# Designing a minibinder against a Beggiatoa Xcc1710-like protein

The starting design was a helical minibinder of 69 residues, set against an Xcc1710-like domain-containing protein from Beggiatoa, possibly just one domain of it. Every structure and binding outcome here was computed, and nothing was measured.

Target sequence: MMKLHLDGADNIYFVQAYDHDSVTIREKRYCDNLLVMPKRLEIWTATAFAALTIADFSLLTTWKPEVVLLGTADKLRFPPTEILSSLIQQGIGVEVMDRYAACRTFNILVAEGRDVAAALLFH

Starting binder sequence: SLMIMMYELIVEAEEQFGGNEEKIIEFLMKKTGFTEEEIKKLYKLAKKGDLESLKEMRKVLEEIMKKYQ

Co-folded model of the target and the binder:
């Protein structure tokens, strides 16, 4: 079997599908808010866009991606800059977009080999 | 990046023309200046959209851009 040395693709999180209330990653459908990088996935503690706090981004400061794609649910919304301050202070880029654009952009940056995180909100 | 821009143009075209491939290709040719053959290849890869297809789409875009340098 010549597939024992799997390239990173077999262990990489990639959005396979999405709809209004879910994303599918590695054959699993998620209806929860998510934090995802190529090699990490966690259910996000953030509950909704309107309730975002600085503390909601603490895991991302530990993961230290080069950029965070903040998917603000089903439409683009801009959070107060203060809640992003820990990411900004560490030189982590932040791009704000709707969740659907975040899924698409995540996949593209993963395909480019980039160290990207998607922070996905459903509400 | 050029890859993100190209992919999002394709998404925009599909939303605007409802999957009418002929109109989508014409729109993308006008927006990019790429040939029909180039657009058809990029469009096919974007529609497939898996990790391998996106990696190939990036390579195709890089080759096209060398042509216009």
């Amino acid at each position: 079997m010549m597939k024992l040395h799997l390239d990173g693709a077999d262990n990489i999180y990639f959005v396979q599908a999405y709809d209004h209330d879910s994303v599918t990653i590695r054959e699993k459908r998620y209806c929860d808010n998510l934090l995802v990088m190529p090699k990490r996935l966690e259910i996000w503690t953030a509950t909704a866009f309107a309730a975002l706090t600085i503390a909601d981004f603490s895991l991302l400061t530990t993961w230290k991606p080069e950029v965070v794609l903040l998917g603000t649910a089903d439409k683009l919304r801009f959070p107060p800059t203060e809640i992003l301050s820990s990411l900004i202070q560490q030189g982590i880029g932040v791009e704000v977009m709707d969740r659907y654009a975040a899924c698409r952009t995540f996949n593209i940056l993963v395909a480019e080999g980039r160290d990207v995180a998607a922070a996905l909100l459903f509400h | 990046s050029l890859m993100i821009m190209m992919y999002e143009l394709i998404v925009e075209a599909e939303e605007q023309f409802g999957g009418n491939e002929e109109k989508i290709i014409e729109f993308l040719m006008k927006k990019t200046g790429f040939t029909e053959e180039e657009i058809k290849k990029l469009y096919k890869l974007a529609k497939k959209g898996d990790l391998e297809s996106l990696k190939e789409m990036r390579k195709v875009l890089e080759e096209i851009m060398k042509k216009y340098q």

The binder rested helices 1 and 4 against the target's helical stretch from R104 to E112. On helix 1, M3, I4, Y7 and V11 covered target R104, I108 and L109, while E8 formed a salt bridge with R104. Just before that helix, S1 hydrogen-bonded to target E112. On helix 4, L51, L54, K55 and R58 lay across target N107, V110, A111 and E112, with the leucines also reaching F14 in a target loop.

Each candidate carried changes to the binder and was compared with the working design, the best one found up to that point.

## 1. E8R and L54F

E8R reversed the charge paired with target R104, and L54F enlarged a helix 4 leucine lying against target F14, N107 and A111. Predicted affinity fell, and the starting design was kept. The candidate could not be placed reliably on the target. Repulsion between arginines or crowding by the new ring could have been responsible.

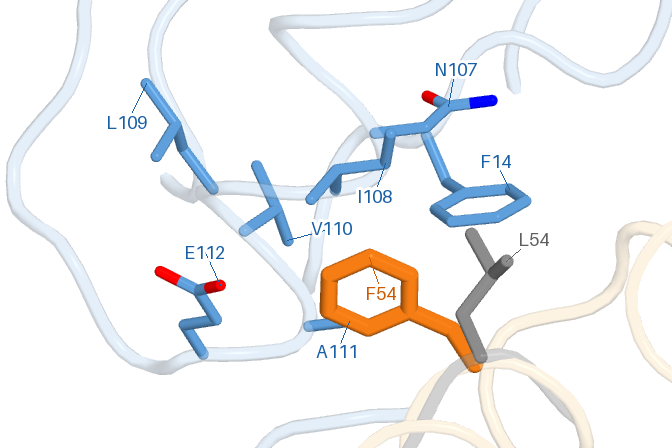
L54F, overlaid on the earlier pose near target F14, N107 and A111, with the old side chain gray, the new one orange and target residues blue. Only one of the repeated predictions is pictured each time, with dashes for its possible hydrogen bonds; the text goes by what most predictions agree on, which may be fewer bonds.

## 2. L51M and L54Q

Both interface leucines of helix 4 changed: L51 had touched target A9, F14, V110 and A111, and L54 had shared F14 and A111. The pair was computed to be unfavorable and was dropped. No dependable pose emerged. Methionine is more flexible than leucine and glutamine is polar, so either may have suited this largely nonpolar patch less well.

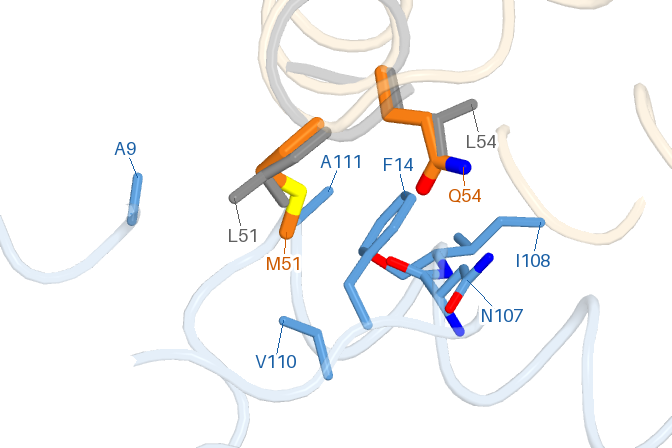
L51M and L54Q, superimposed on the earlier pose beside target A9, F14, N107 and A111.

## 3. S1N and E8D

S1N replaced the serine bonded to target E112, while E8D shortened the acid paired with target R104. These changes were predicted to weaken binding and were not kept. The binder's position became uncertain. Aspartate retains the charge but has less reach, and asparagine holds its hydrogen-bonding group differently from serine, so both polar links may have suffered.

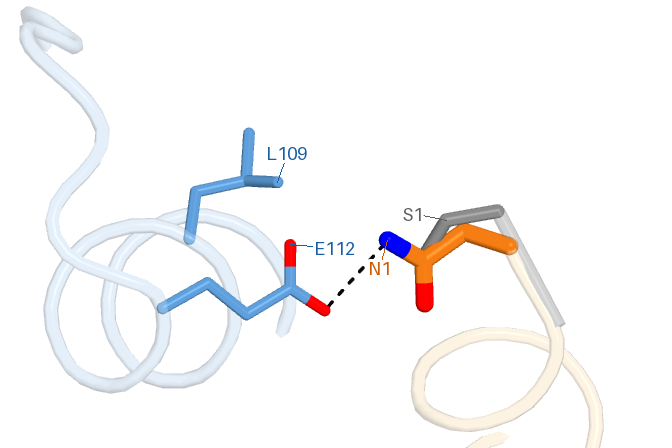
S1N with target L109 and E112.

## 4. I4V and Y68R

I4V trimmed a helix 1 residue that lay on target I108 and L109. Y68R altered the far end of helix 4, which had no stable contact with the target. Predicted affinity rose, and this candidate became the working design.

V4 still touched I108 but no longer L109, and R68 stayed off the interface. A smaller side chain may have let helix 1 settle more comfortably, although an indirect benefit from R68 could not be excluded.

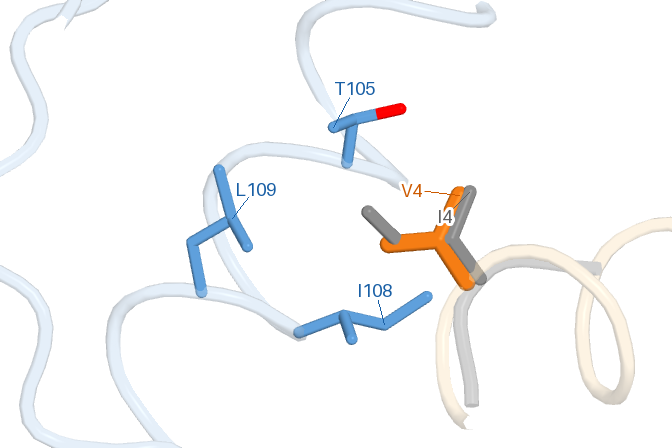
I4V beside target T105, I108 and L109.

## 5. V11L and L51Y

V11L lengthened a helix 1 side chain resting on target R104, and L51Y put an aromatic ring where leucine met target F14 and A111. Predicted affinity was lower, so the working design stood. With no trustworthy pose to inspect, one plausible explanation was that the larger residues overfilled their spaces.

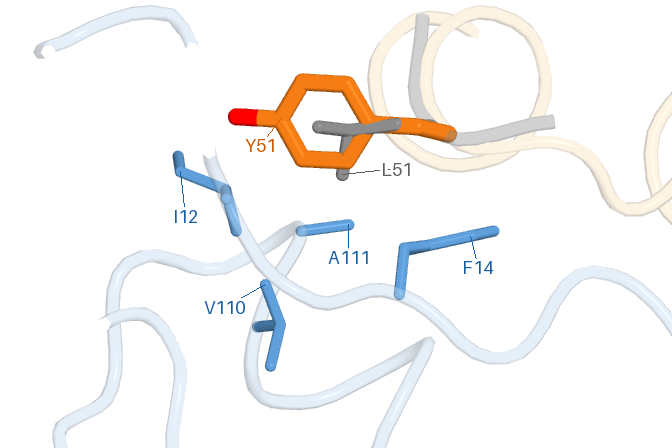
L51Y with target I12, F14, V110 and A111.

## 6. Q16E and M29K

These changes added charges at binder Q16 in helix 1 and M29 in helix 2, neither in steady contact with the target. Predicted binding hardly moved, and the pair was left out. The new side chains also stayed clear of the target, which probably explains why they mattered so little.

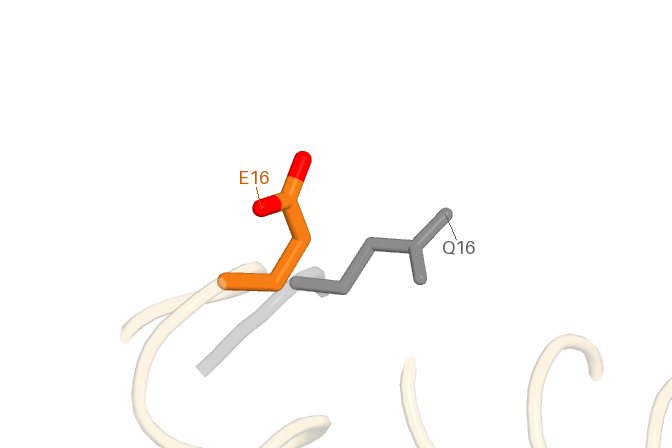
The binder's Q16E, with no target residue near enough to draw.

## 7. S1K and L51A

S1K put a long, positive side chain in place of the serine bonded to target E112. L51A cut back the leucine on target F14 and A111. Predicted affinity fell sharply, and the candidate was discarded.

No convincing pose was found. Alanine probably left too little nonpolar surface to cover the patch, and any attraction between lysine and E112 was not enough to rescue the pair.

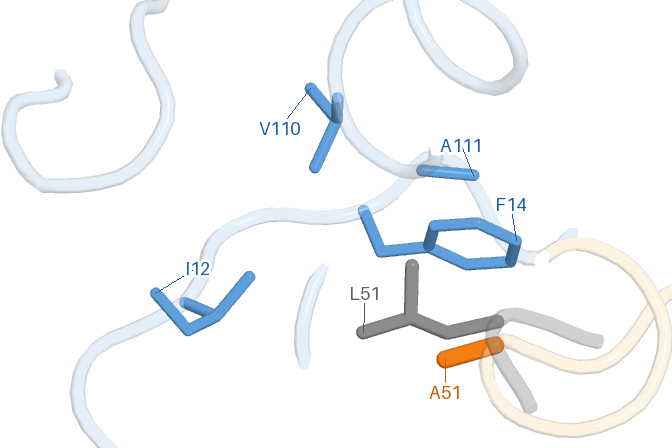
L51A, laid onto the earlier pose near target I12, F14, V110 and A111.

## 8. M3G and R58V

M3G removed a helix 1 side chain that was touching target I108 and E112. R58V shrank a helix 4 residue that also leaned on E112. Together they were predicted to strengthen binding greatly, and both entered the working design.

The backbone of G3 now hydrogen-bonded to E112, V58 packed against that same glutamate, and binder V4 gained contact with target L109. Removing bulk around E112 may have allowed a closer approach. The arginine had formed no salt bridge there, so its charge may have offered little. Neither change was tested alone.

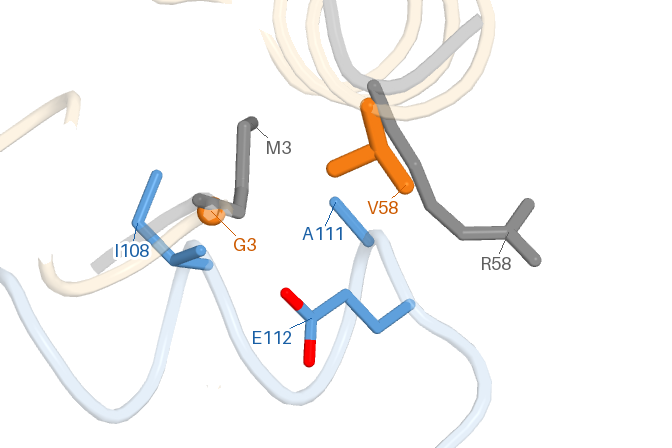
M3G and R58V around target I108, A111 and E112.

## 9. Y7F and Q16M

Y7F removed the hydroxyl from a helix 1 ring lying on target R104 and I108, while Q16M changed a binder position outside the interface. Predicted affinity was essentially unchanged, and neither was adopted. F7 kept the same partners and M16 found none, suggesting that the ring mattered more than its hydroxyl.

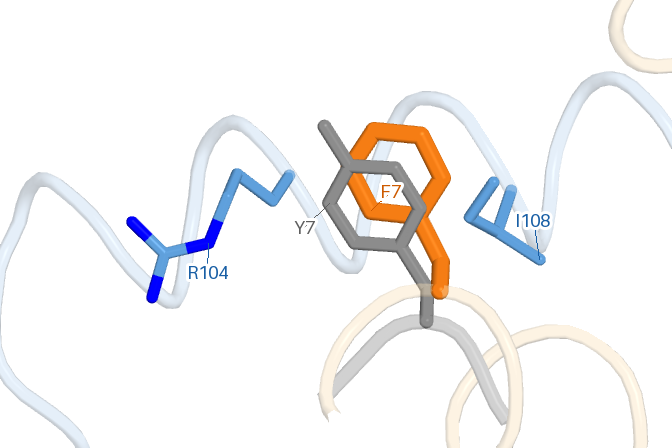
Y7F against target R104 and I108.

## 10. E12Q and K44E

E12Q neutralized a charge on helix 1, and K44E reversed one on helix 3. Neither original residue had a lasting target contact. The pair was computed to be about neutral, leaving the working design as it was. Both replacements remained off the interface, where charge seemed to have little influence.

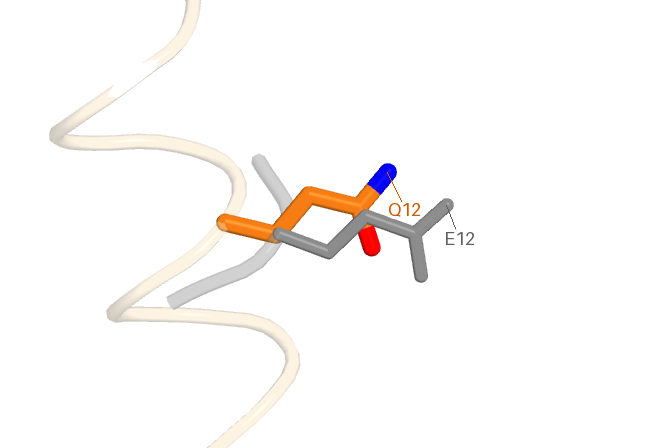
The binder's E12Q, with no target residue close enough to show.

## 11. S1Q and L2A

S1Q lengthened the residue bonded to target E112, and L2A shortened its neighbor, which made no regular target contact. The result was computed to be unfavorable and was set aside.

Q1 only grazed target L109, and A2 gained no partner. Both the position 1 hydrogen bond and the G3 backbone bond to E112 disappeared. Glutamine may have been too long to preserve that arrangement.

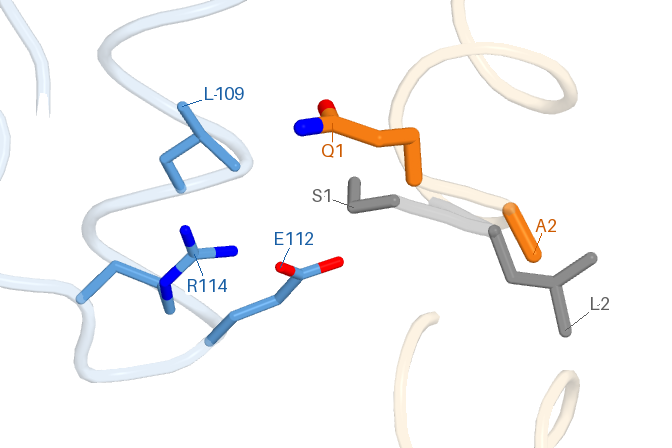
S1Q and L2A near target L109, E112 and R114.

## 12. E12Q and M57F

E12Q again altered a helix 1 position away from the target, this time alongside M57F, at a helix 4 methionine that just brushed target I108. Predicted affinity was higher, and both changes were carried forward.

The contacts did not explain the gain: neither new residue touched the target consistently, and the G3 backbone bond to E112 was lost. Since E12Q had appeared in a neutral pair, M57F was the likelier contributor, perhaps through packing within the binder, but it was never isolated.

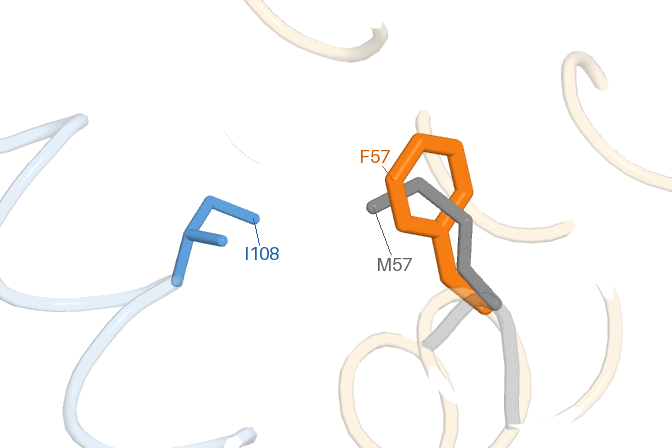
M57F near target I108.

## 13. E8D and K55D

E8D shortened the partner of target R104. K55D reversed the charge of a helix 4 lysine that, in the working design, formed a salt bridge with target D10 and lay against A111. The changes were predicted to weaken binding severely and were rejected.

Both salt bridges vanished: D8 had no steady partner, and D55 scarcely reached A111. The first aspartate was probably too short, while the second offered a negative charge to an already negative D10.

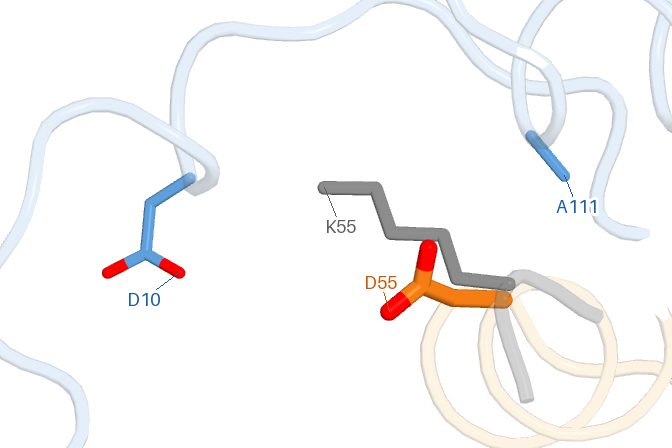
K55D with target D10 and A111.

## 14. V4I and V58K

V4I restored isoleucine where valine now touched target T105, I108 and L109. V58K put a long, positive residue at the contact with target E112. Predicted affinity dropped steeply, so both valines stayed.

The new residues touched the same partners as the old, so contacts alone did not account for the loss. Lysine made no salt bridge with E112, and extra bulk at either position may have spoiled a close fit.

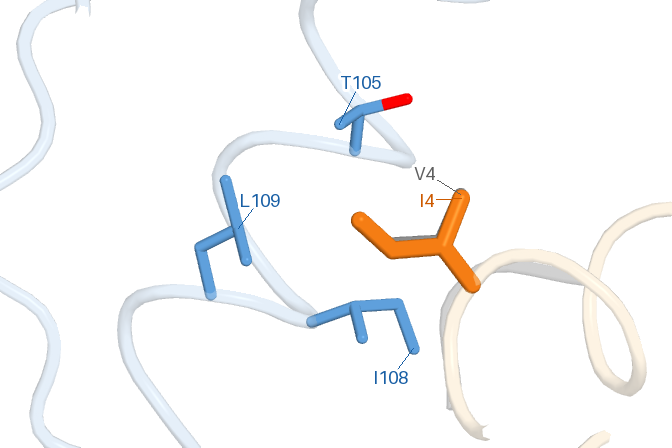
V4I against target T105, I108 and L109.

## 15. L54I and V58R

L54I moved the branch point of a side chain nestled against target F14, N107 and I108, while V58R returned arginine to the E112 contact. This pair was computed to be strongly unfavorable and went no further.

The pose could not be established with confidence. Isoleucine may have had the wrong shape despite matching leucine's size, and the result again fitted a preference for a compact residue at binder position 58.

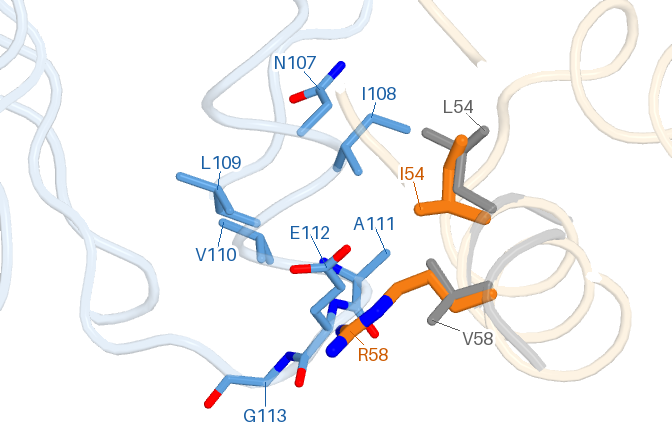
L54I and V58R, overlaid on the earlier pose along target N107 to G113.

## 16. S1Q and G49Q

S1Q replaced the serine bonded to target E112, and G49Q added a side chain to a binder loop that lightly touched target F14. Predicted affinity was much lower, and the working design was retained.

Q1 made only glancing contact with E112, as did Q49 with target F14 and Q16. Binder F57 gained packing on target I108, apparently without compensating. The missing serine hydrogen bond probably hurt, and the loop may also have needed glycine's flexibility.

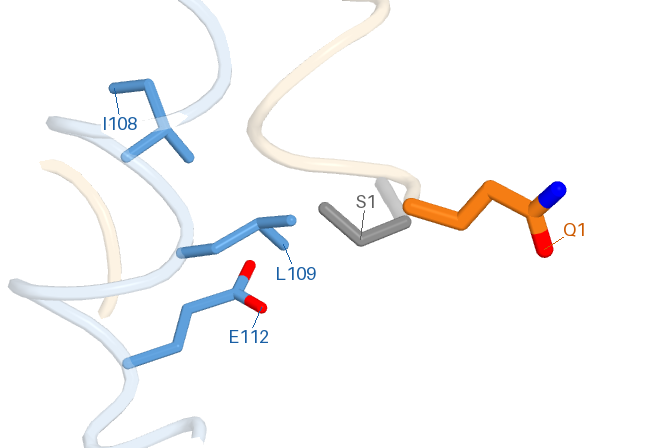
S1Q beside target I108, L109 and E112.

## The final design and the target's preferences

The best design overall was candidate 12, which carried M3G, I4V, E12Q, M57F, R58V and Y68R. Its predicted affinity was far higher than the starting design's, and its interface was modelled with confidence.

Final binder sequence: SLGVMMYELIVQAEEQFGGNEEKIIEFLMKKTGFTEEEIKKLYKLAKKGDLESLKEFVKVLEEIMKKRQ

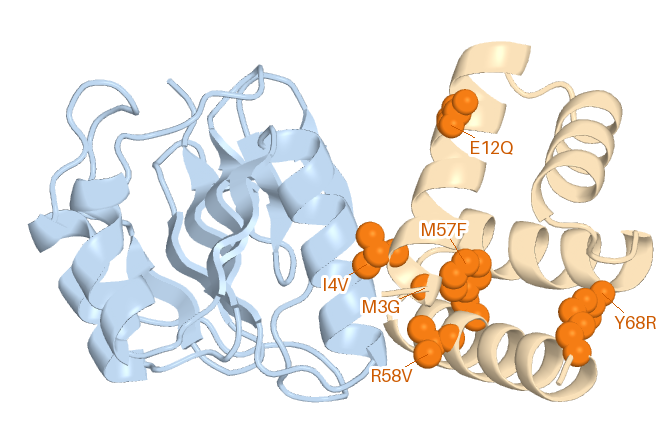
The final complex, with the target pale blue, the binder pale orange and side chains that differ from the start shown as orange spheres.

Because changes came in pairs, the preferences at individual positions remained inferences. On helix 1, the predictions favored a compact valine at 4 against target T105, I108 and L109, either tyrosine or phenylalanine at 7 over R104 and I108, and valine at 11 against R104. On helix 4, they favored leucines at 51 and 54 around target F14. Every candidate that replaced either leucine had lower predicted affinity.

Around target E112, the predictions favored small binder residues: serine at 1 for its hydrogen bond, glycine at 3 and valine at 58. Charge looked most useful where it made a salt bridge, with binder E8 reaching target R104 and binder K55 reaching target D10. Binder E52 also sat near D10, a possible repulsion that went untested.

The predictions argued against shortening or reversing the salt-bridging side chains, reshaping the two leucines, and placing long residues beside E112, even positively charged ones.